The target is an archaeal DUF429 domain-containing protein, possibly one domain of a longer chain, and the binder is a helical miniprotein of 77 residues.

Target sequence: MKIAGIDLAAKEKNPTGIALMDGRRVKCLTLYTNLQIFSQIIEFQPSIVAIDAPLTLNVKRYADKYLRKYGAMSLKIPSMMELARRGLEVKEYLEGKGYKVIEVFPTATAKILGFYSKDKMDMLSYFQEFGIEGGKNKHEVDALIAAYTGWLYALDKYRKIDGVVIPEENL

Starting binder sequence: NAKEIERAIISFLRNVYKGIKDNLRKLPAEDVIQLFRTIDDALVASPYATDRTKFVYLDLLDDYVKRRRALDAELAQ

Here is the predicted structure of the unmutated complex.
């Protein structure tokens, strides 16, 4: 099963993390443009694309206190709305090509599963236990966690809160 | 002008892809994917690449991948 994780930046000039997960084999990339991102997804042919970005413009969605406890930020913040606009653009393109797209929140995943660290690189040790080596920077680590959340989604080991897919809490 | 350059890029992409389609069985997938990656790099770097040229590129890549999967499935029979 092939899962792609995307840690999307608001602007193409900023780095976007990509994780291409095929079982326990993971390739991580740092990309910038939608052309680069879409090309990699098309080449990889994932069953699920898990995106770390708001995939809605509904500003009231992030009023739920549950997601704020994991550090979710409001869409009323202009930079978050900018990210949401790009997120929707990416989602709509990929869904138009037939890909299954989900919204994920890597920080929530790490906190729920108990491996969260303020140092993003420290979180790689969790994946090393599965024989997964990947992520050369914080964006690729977030993308890897996004892909892992997509894998839990495929296994039906998830909840959806405010449209965001997170791990099931009862591990 | 800008529109003439855009049309020339699209024509180039479609002509290259026609050659790929006409030789699908003869061309190893690795070589075709490397050619697409070379074109991708050129489009990213080009001041003349428009959104239209990029979406044409993506449509050709998607069509290739779908045709490759169909061919691989046929050969596995």
């Amino acid at each position: 099963m092939k899962i792609a994780g995307i840690d999307l930046a608001a602007k193409e000039k900023n780095p976007t993390g990509i994780a291409l997960m095929d079982g326990r084999r993971v390739k991580c990339l740092t990309l910038y443009t939608n052309l680069q991102i879409f090309s990699q997804i098309i080449e990889f042919q994932p069953s699920i694309v898990a995106i770390d970005a708001p995939l809605t413009l509904n500003v009231k969605r992030y009023a739920d206190k549950y997601l704020r406890k994991y550090g979710a930020m409001s869409l009323k913040i202009p930079s978050m709305m900018e990210l949401a606009r790009r997120g929707l653009e990416v989602k709509e393109y990929l869904e138009g090509k037939g890909y299954k797209v989900i919204e994920v929140f890597p920080t929530a995943t790490a906190k729920i599963l108990g491996f969260y660290s303020k140092d993003k690189m420290d979180m790689l040790s969790y994946f090393q236990e599965f024989g997964i080596e990947g992520g050369k920077n914080k964006h690729e680590v977030d993308a890897l966690i996004a892909a892992y959340t997509g894998w839990l989604y495929a296994l039906d080991k998830y909840r959806k809160i405010d449209g965001v897919v997170i791990p099931e809490e009862n591990l | 002008n800008a529109k003439e350059i855009e049309r020339a890029i699209i024509s180039f992409l479609r002509n290259v892809y026609k050659g790929i389609k006409d030789n699908l069985r003869k061309l190893p997938a690795e070589d075709v994917i490397q050619l697409f990656r070379t074109i991708d790099d050129a489009l990213v770097a080009s001041p003349y690449a428009t959104d239209r040229t990029k979406f044409v590129y993506l449509d050709l890549l998607d069509d290739y991948v779908k045709r490759r999967r169909a061919l691989d499935a046929e050969l596995a029979q």

The target's site comprises the helical residues Leu35, Gln36, Phe38, Ser39, Ile42, Glu43, Tyr93 and Lys97, plus Thr33 and Gln45 in loops. Every structure and outcome here is computed, and none is measured. Edits are always to the binder, and each candidate is made from and compared with the current lead, initially the starting design.

## Candidate 1

Problem: In the binder's helix 3, Phe55 rests on target Tyr93, Tyr57 on Leu35, and Leu58 among Leu35, Phe38, Ser39, Ile42 and Tyr93. Would you expect Phe55Tyr, Tyr57Phe and Leu58Ile together to loosen the binder's hold?

Solution: Yes, the predicted hold loosens greatly, and no reliable pose emerges. The edits are conservative, so this patch may be sensitive to shape, though none can be blamed individually.

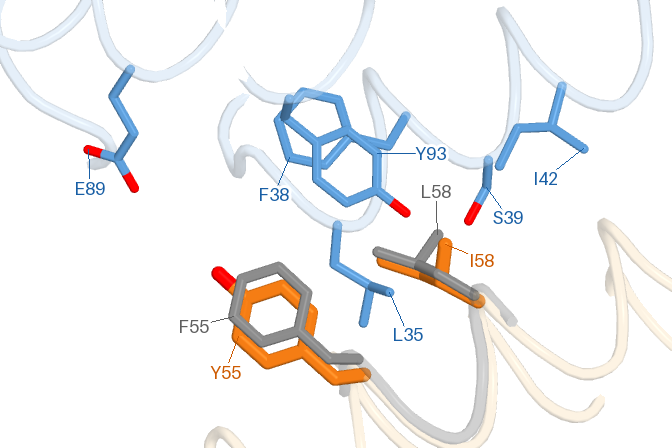
Leu58Ile and Phe55Tyr near target Leu35, Phe38, Ile42 and Tyr93, with old side chains gray, new ones orange and target residues blue. Each close-up shows one of several predicted models, with close polar atoms joined by dashes; the text follows the consensus of the predictions, so the two can differ.

## Candidate 2

Problem: Ile33, in helix 2, lies against target Glu43. Does Ile33Met weaken the interaction?

Solution: No, the modelled interaction is essentially unaffected. Methionine also reaches Glu43, apparently serving as well as isoleucine. Binder Leu61 leaves Glu43, and binder Arg37 is no longer close to the target's like-charged Lys27. The edit is not kept.

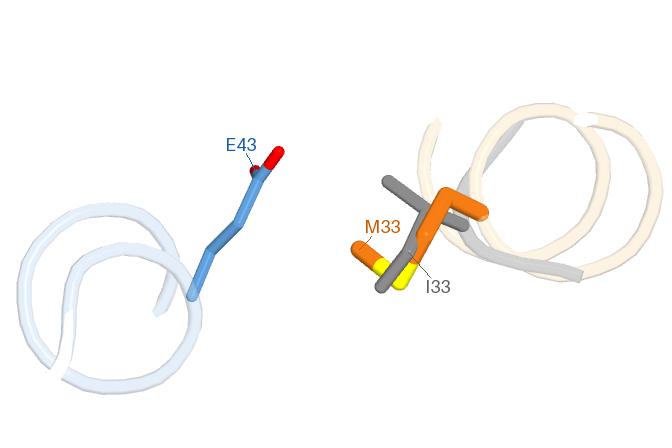
Ile33Met beside target Glu43.

## Candidate 3

Problem: In helix 2, Leu43 touches target Leu35 and Val44 touches Gln36, while Leu58 sits in the hydrophobic patch. Is binding preserved, improved or reduced following Leu43Tyr, Val44Arg and Leu58Ser?

Solution: Predicted binding is sharply reduced, with no dependable placement of the binder. Small, polar serine probably leaves the patch unfilled, and the two larger side chains may crowd the interface.

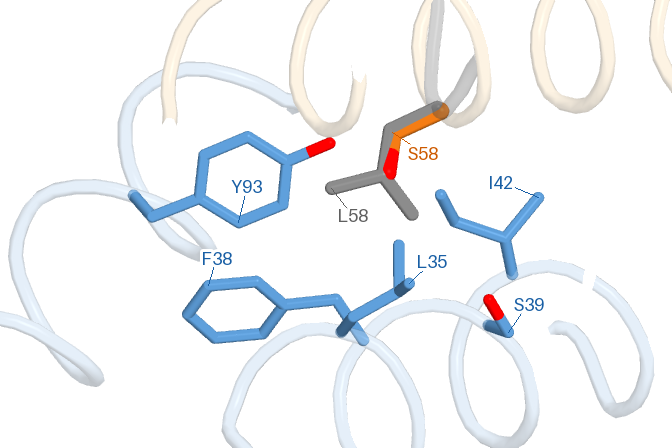
Leu58Ser overlaid on the lead's pose, with target Leu35, Phe38, Ile42 and Tyr93.

## Candidate 4

Problem: Lys54, in helix 3, leans on target Leu35. Is binding preserved in the Lys54His variant?

Solution: Yes, computed binding is essentially preserved. Histidine keeps the contact, suggesting that packing matters more here than charge. Binder Phe55 gains target Leu35 and Phe38, while binder Asp40 loses its hydrogen bond to target Ser39, among other shifts. The current lead stays.

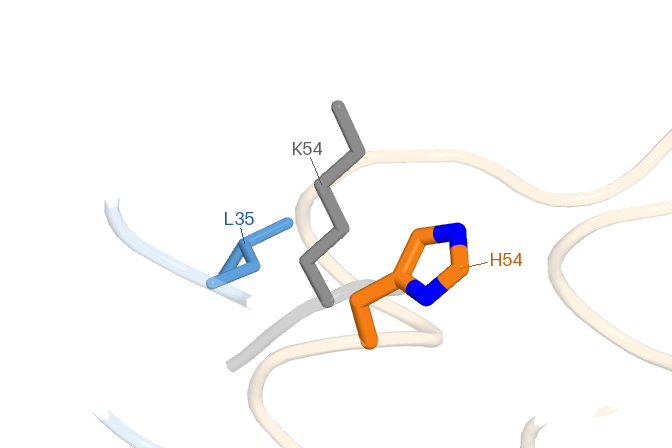
Lys54His beside target Leu35.

## Candidate 5

Problem: Lys54 contacts target Leu35, Asp62 touches Ile42 and forms a salt bridge with Lys97, and Arg69 hydrogen-bonds to Gln45. Would you expect Lys54Leu, Asp62Lys and Arg69Met to loosen the hold?

Solution: Yes, it is predicted to loosen severely, leaving the pose uncertain. Plausibly, Lys62 repels target Lys97 and methionine cannot replace arginine's hydrogen bond, but the effects are not separated.

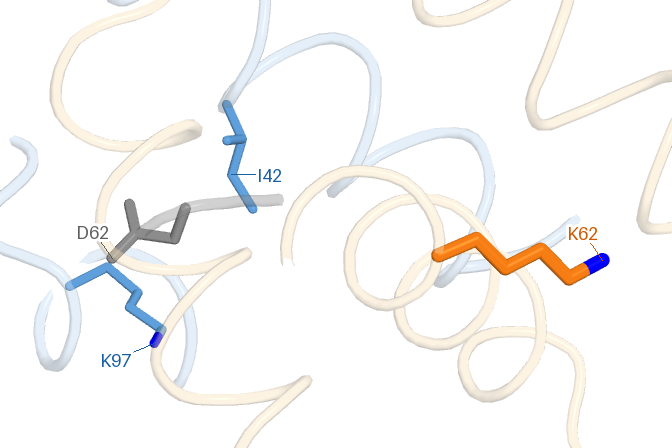
Asp62Lys overlaid on the lead's pose, with target Ile42 and Lys97.

## Candidate 6

Problem: Leu58 occupies the hydrophobic patch, Leu61 covers target Ser39, Ile42 and Glu43, and Asp62 pairs with Lys97. Do Leu58Lys, Leu61Lys and Asp62Ser weaken the interaction?

Solution: Yes, the modelled interaction is far weaker, and no convincing complex forms. Burying two charges against a largely nonpolar surface while removing a salt bridge is probably costly.

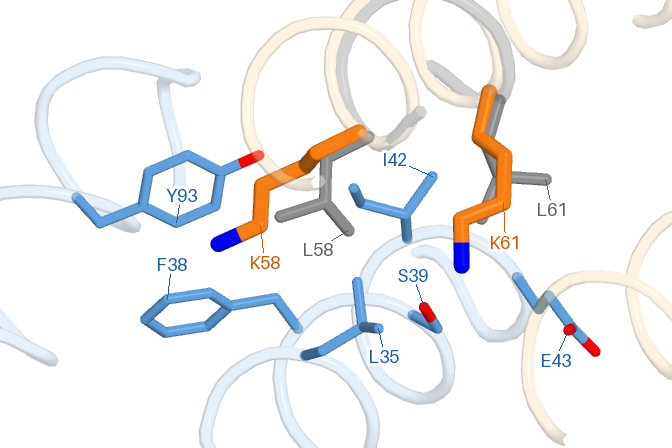
Leu58Lys and Leu61Lys overlaid on the lead's pose, with target Phe38, Ile42, Glu43 and Tyr93.

## Candidate 7

Problem: Arg37, in helix 2, forms a salt bridge with target Glu43 and lies near Lys27. Is binding preserved, improved or reduced following Arg37His?

Solution: Predicted binding is improved, and this becomes the current lead. His37 hydrogen-bonds to Glu43 and nestles against it, while binder Ile33 eases away. Histidine may suit the spot by engaging Glu43 without bringing a full positive charge near Lys27. Relief of repulsion is an incomplete explanation, since Candidates 2 and 4 also lose that close approach without benefit.

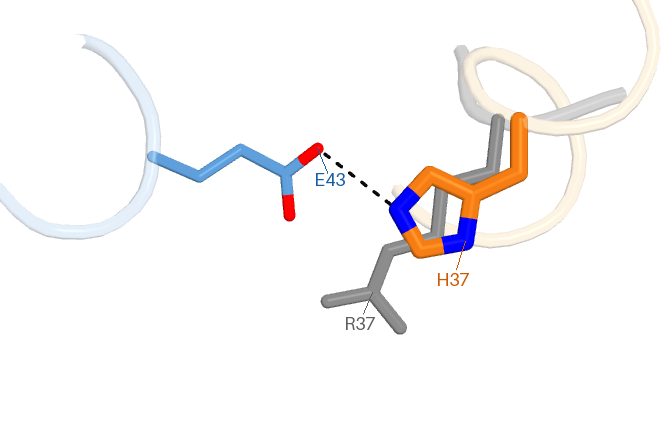
Arg37His beside target Glu43.

## Candidate 8

Problem: In helix 2, Val32 has no stable target contact, Ile33 now only grazes target Glu43, and Asp40 hydrogen-bonds to Ser39. Is binding preserved in the Val32Thr, Ile33Met, Asp40Gly variant?

Solution: Predicted binding is preserved and greatly improved, and all three edits pass into the current lead. Thr32 stays off the interface, Met33 settles on Glu43, and Gly40 just brushes target Leu35. Binder Val44 gains Leu35, while His37 and Leu61 stop packing against Glu43. Removing an acidic side chain beside Leu35 may let the helix seat better, but the gain belongs to the trio.

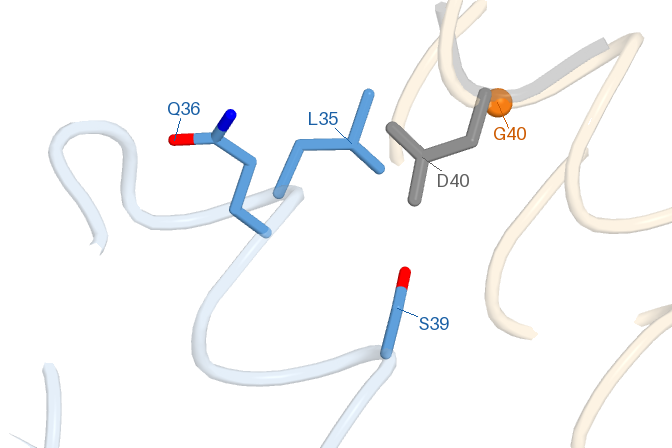
Asp40Gly near target Leu35, Gln36 and Ser39.

## Candidate 9

Problem: Lys26 in helix 1, Pro28 in a loop and Gln34 in helix 2 make no lasting target contact. Would you expect Lys26Glu, Pro28Ser and Gln34Ala to loosen the hold?

Solution: No, the computed hold is about the same. The replacements also stay clear of the target, which likely explains why. None is kept.

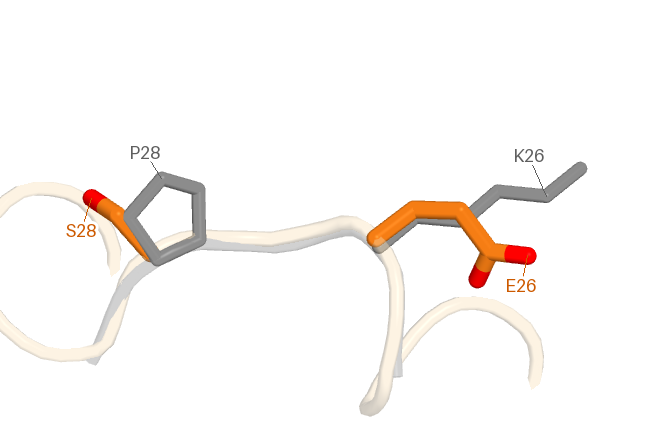
Lys26Glu and Pro28Ser, with no target residue near enough to draw.

## Candidate 10

Problem: Met33 touches target Glu43, Leu61 covers Ser39 and Ile42, and Val65 meets Gln45. Do Met33Gly, Leu61Asn and Val65Ile weaken the interaction?

Solution: Yes, the predicted interaction weakens greatly. Gly33 loses the target and Asn61 only skims Ser39 and Ile42, although Ile65 reaches both Glu43 and Gln45. Binder Arg69 loses its hydrogen bond to Gln45 and nears the target's like-charged Lys2. Lost nonpolar packing is a likely cause.

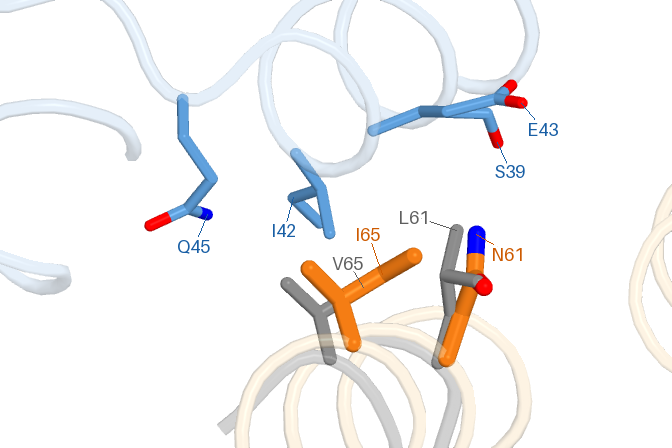
Val65Ile and Leu61Asn near target Ser39, Ile42, Glu43 and Gln45.

## Candidate 11

Problem: Lys54 rests on target Leu35, Leu58 fills the patch, and Asp59 forms a salt bridge with Lys97. Is binding preserved, improved or reduced following Lys54Arg, Leu58Glu and Asp59Ser?

Solution: Modelled binding is heavily reduced, with no trustworthy pose. A carboxylate among nonpolar residues and a missing salt bridge could both contribute.

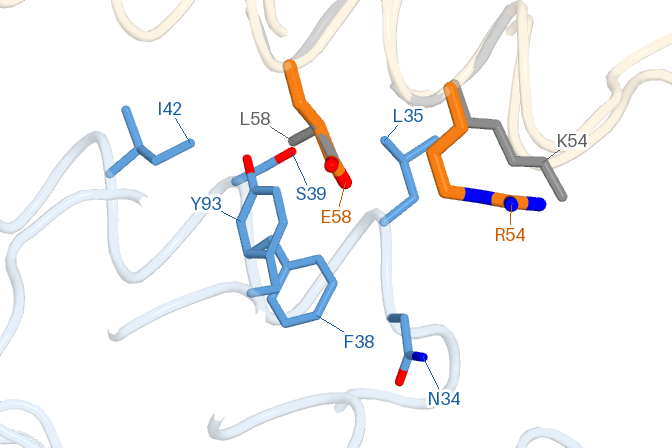
Leu58Glu and Lys54Arg overlaid on the lead's pose, with target Leu35, Phe38, Ile42 and Tyr93.

## Candidate 12

Problem: Gln34 has no regular partner on the target. Is binding preserved in the Gln34Ala variant?

Solution: Yes, predicted binding is essentially preserved. Alanine makes no stable contact either, and probably fits the helix comfortably. The current lead stays.

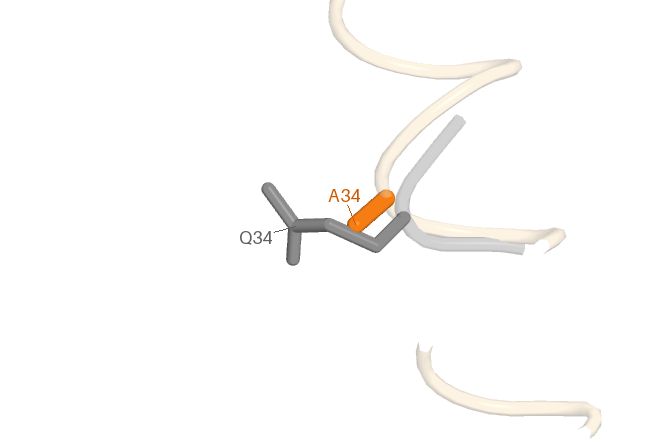
Gln34Ala, with no target residue within drawing range.

## Candidate 13

Problem: Lys26 lies outside the interface. Would you expect Lys26Glu alone to loosen the hold?

Solution: No, the modelled hold hardly changes. Glu26 also stays off the target, presumably too distant for the charge reversal to matter. The edit is set aside.

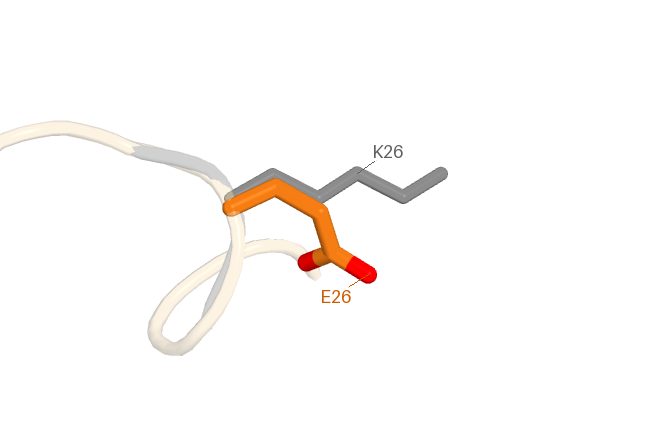
Lys26Glu, with no target residue close enough to show.

## Candidate 14

Problem: Leu58 contacts target Leu35, Phe38, Ser39, Ile42 and Tyr93. Does Leu58Glu alone weaken the interaction?

Solution: Yes, the predicted interaction is much weaker. Glu58 retains Phe38 and Tyr93, even hydrogen-bonding to the latter, but loses Leu35, Ser39 and Ile42. Binder Leu43 picks up Leu35. The new contacts apparently cannot repay the lost packing and the cost of drawing a charge out of water. This edit could by itself account for Candidate 11.

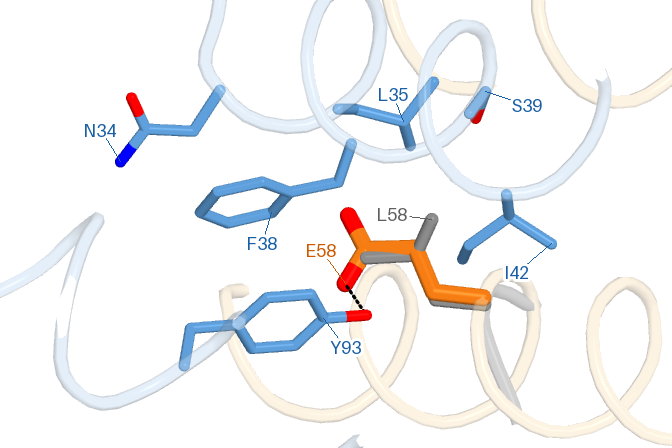
Leu58Glu among target Leu35, Phe38, Ser39, Ile42 and Tyr93.

## Candidate 15

Problem: Val65, in helix 3, touches target Gln45. Is binding preserved, improved or reduced following Val65Ile alone?

Solution: Computed binding is preserved, and the current lead stays. Isoleucine keeps Gln45 and adds Glu43, but extra nonpolar contact at this polar edge seems to bring little. Candidate 10's loss therefore probably stems from Met33Gly, Leu61Asn or both.

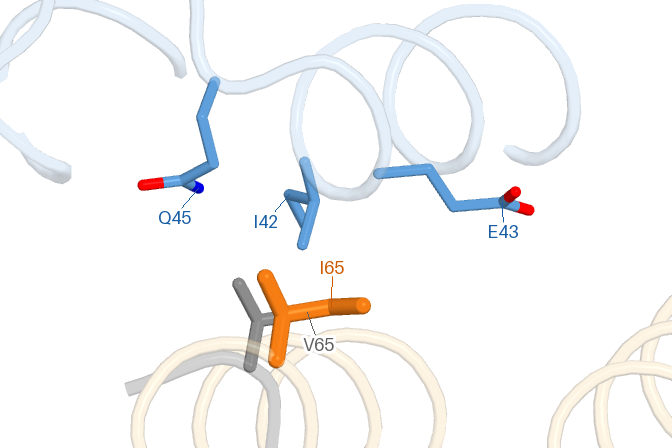
Val65Ile near target Ile42, Glu43 and Gln45.

## Candidate 16

Problem: Gly40 grazes target Leu35, Leu58 fills the patch, and Asp62 contacts Ile42 and Lys97. Is binding preserved in the Gly40Phe, Leu58Gln, Asp62Tyr variant?

Solution: No, predicted binding falls steeply, and the binder's position is unresolved. Two bulky rings may crowd the interface, while the patch receives a polar amide and Lys97 loses an acidic partner.

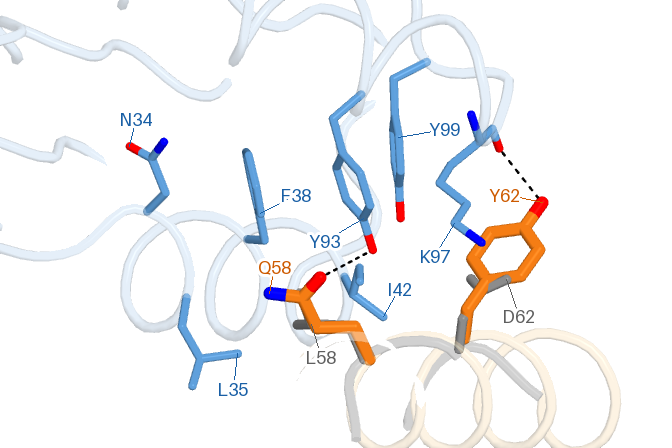
Leu58Gln and Asp62Tyr near target Leu35, Phe38, Ile42, Tyr93 and Lys97.

## Candidate 17

Problem: Leu58 sits in the patch, Asp62 pairs with target Lys97, and Val65 touches Gln45. Would you expect Leu58Met, Asp62Leu and Val65Tyr to loosen the hold?

Solution: Yes, the modelled hold is far looser, with no reliable pose. Hydrophobicity alone seems insufficient: leucine cannot form the salt bridge, and methionine and tyrosine may fit poorly. Their separate roles remain unknown.

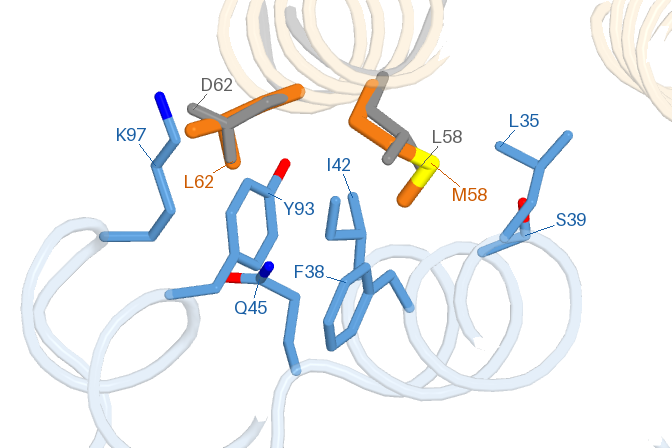
Leu58Met and Asp62Leu near target Phe38, Ile42, Tyr93 and Lys97.

## What the target favors

The best design is Candidate 8, carrying Val32Thr, Ile33Met, Arg37His and Asp40Gly, and it is predicted to bind far better than the start.

Final binder sequence: NAKEIERAIISFLRNVYKGIKDNLRKLPAEDTMQLFHTIGDALVASPYATDRTKFVYLDLLDDYVKRRRALDAELAQ

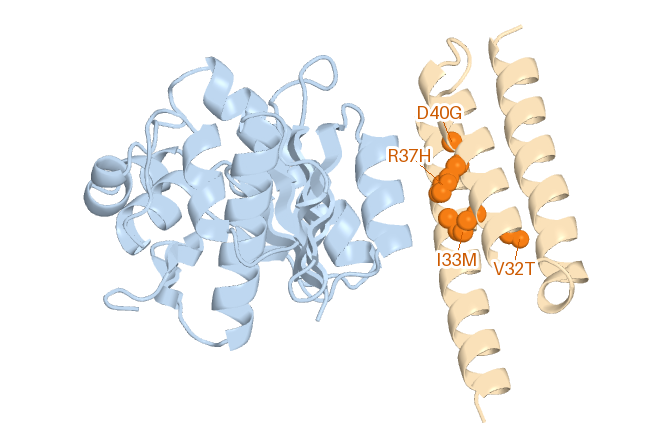
The final complex, with the target pale blue, the binder pale orange and side chains that differ from the start as orange spheres.

The predictions favor a nonpolar core on helix 3, with Leu58 among target Leu35, Phe38, Ser39, Ile42 and Tyr93, flanked by Phe55, Tyr57 and Leu61. Every candidate replacing Leu58 fares much worse, though only glutamate is tested alone. Around the core, they favor keeping acidic Asp59 and Asp62 opposite target Lys97 and the hydrogen-bond donor Arg69 at Gln45, on evidence from combined edits.

On helix 2, they favor His37 at target Glu43 and, as a set, Thr32, Met33 and Gly40, with Val44 resting on target Leu35. Binder position 54 accepts lysine or histidine, 65 accepts valine or isoleucine, and 26, 28 and 34 tolerate the edits tried. The things to avoid are charged or polar side chains at 58 and probably 61, loss of the acids facing Lys97, and possibly added bulk at 40.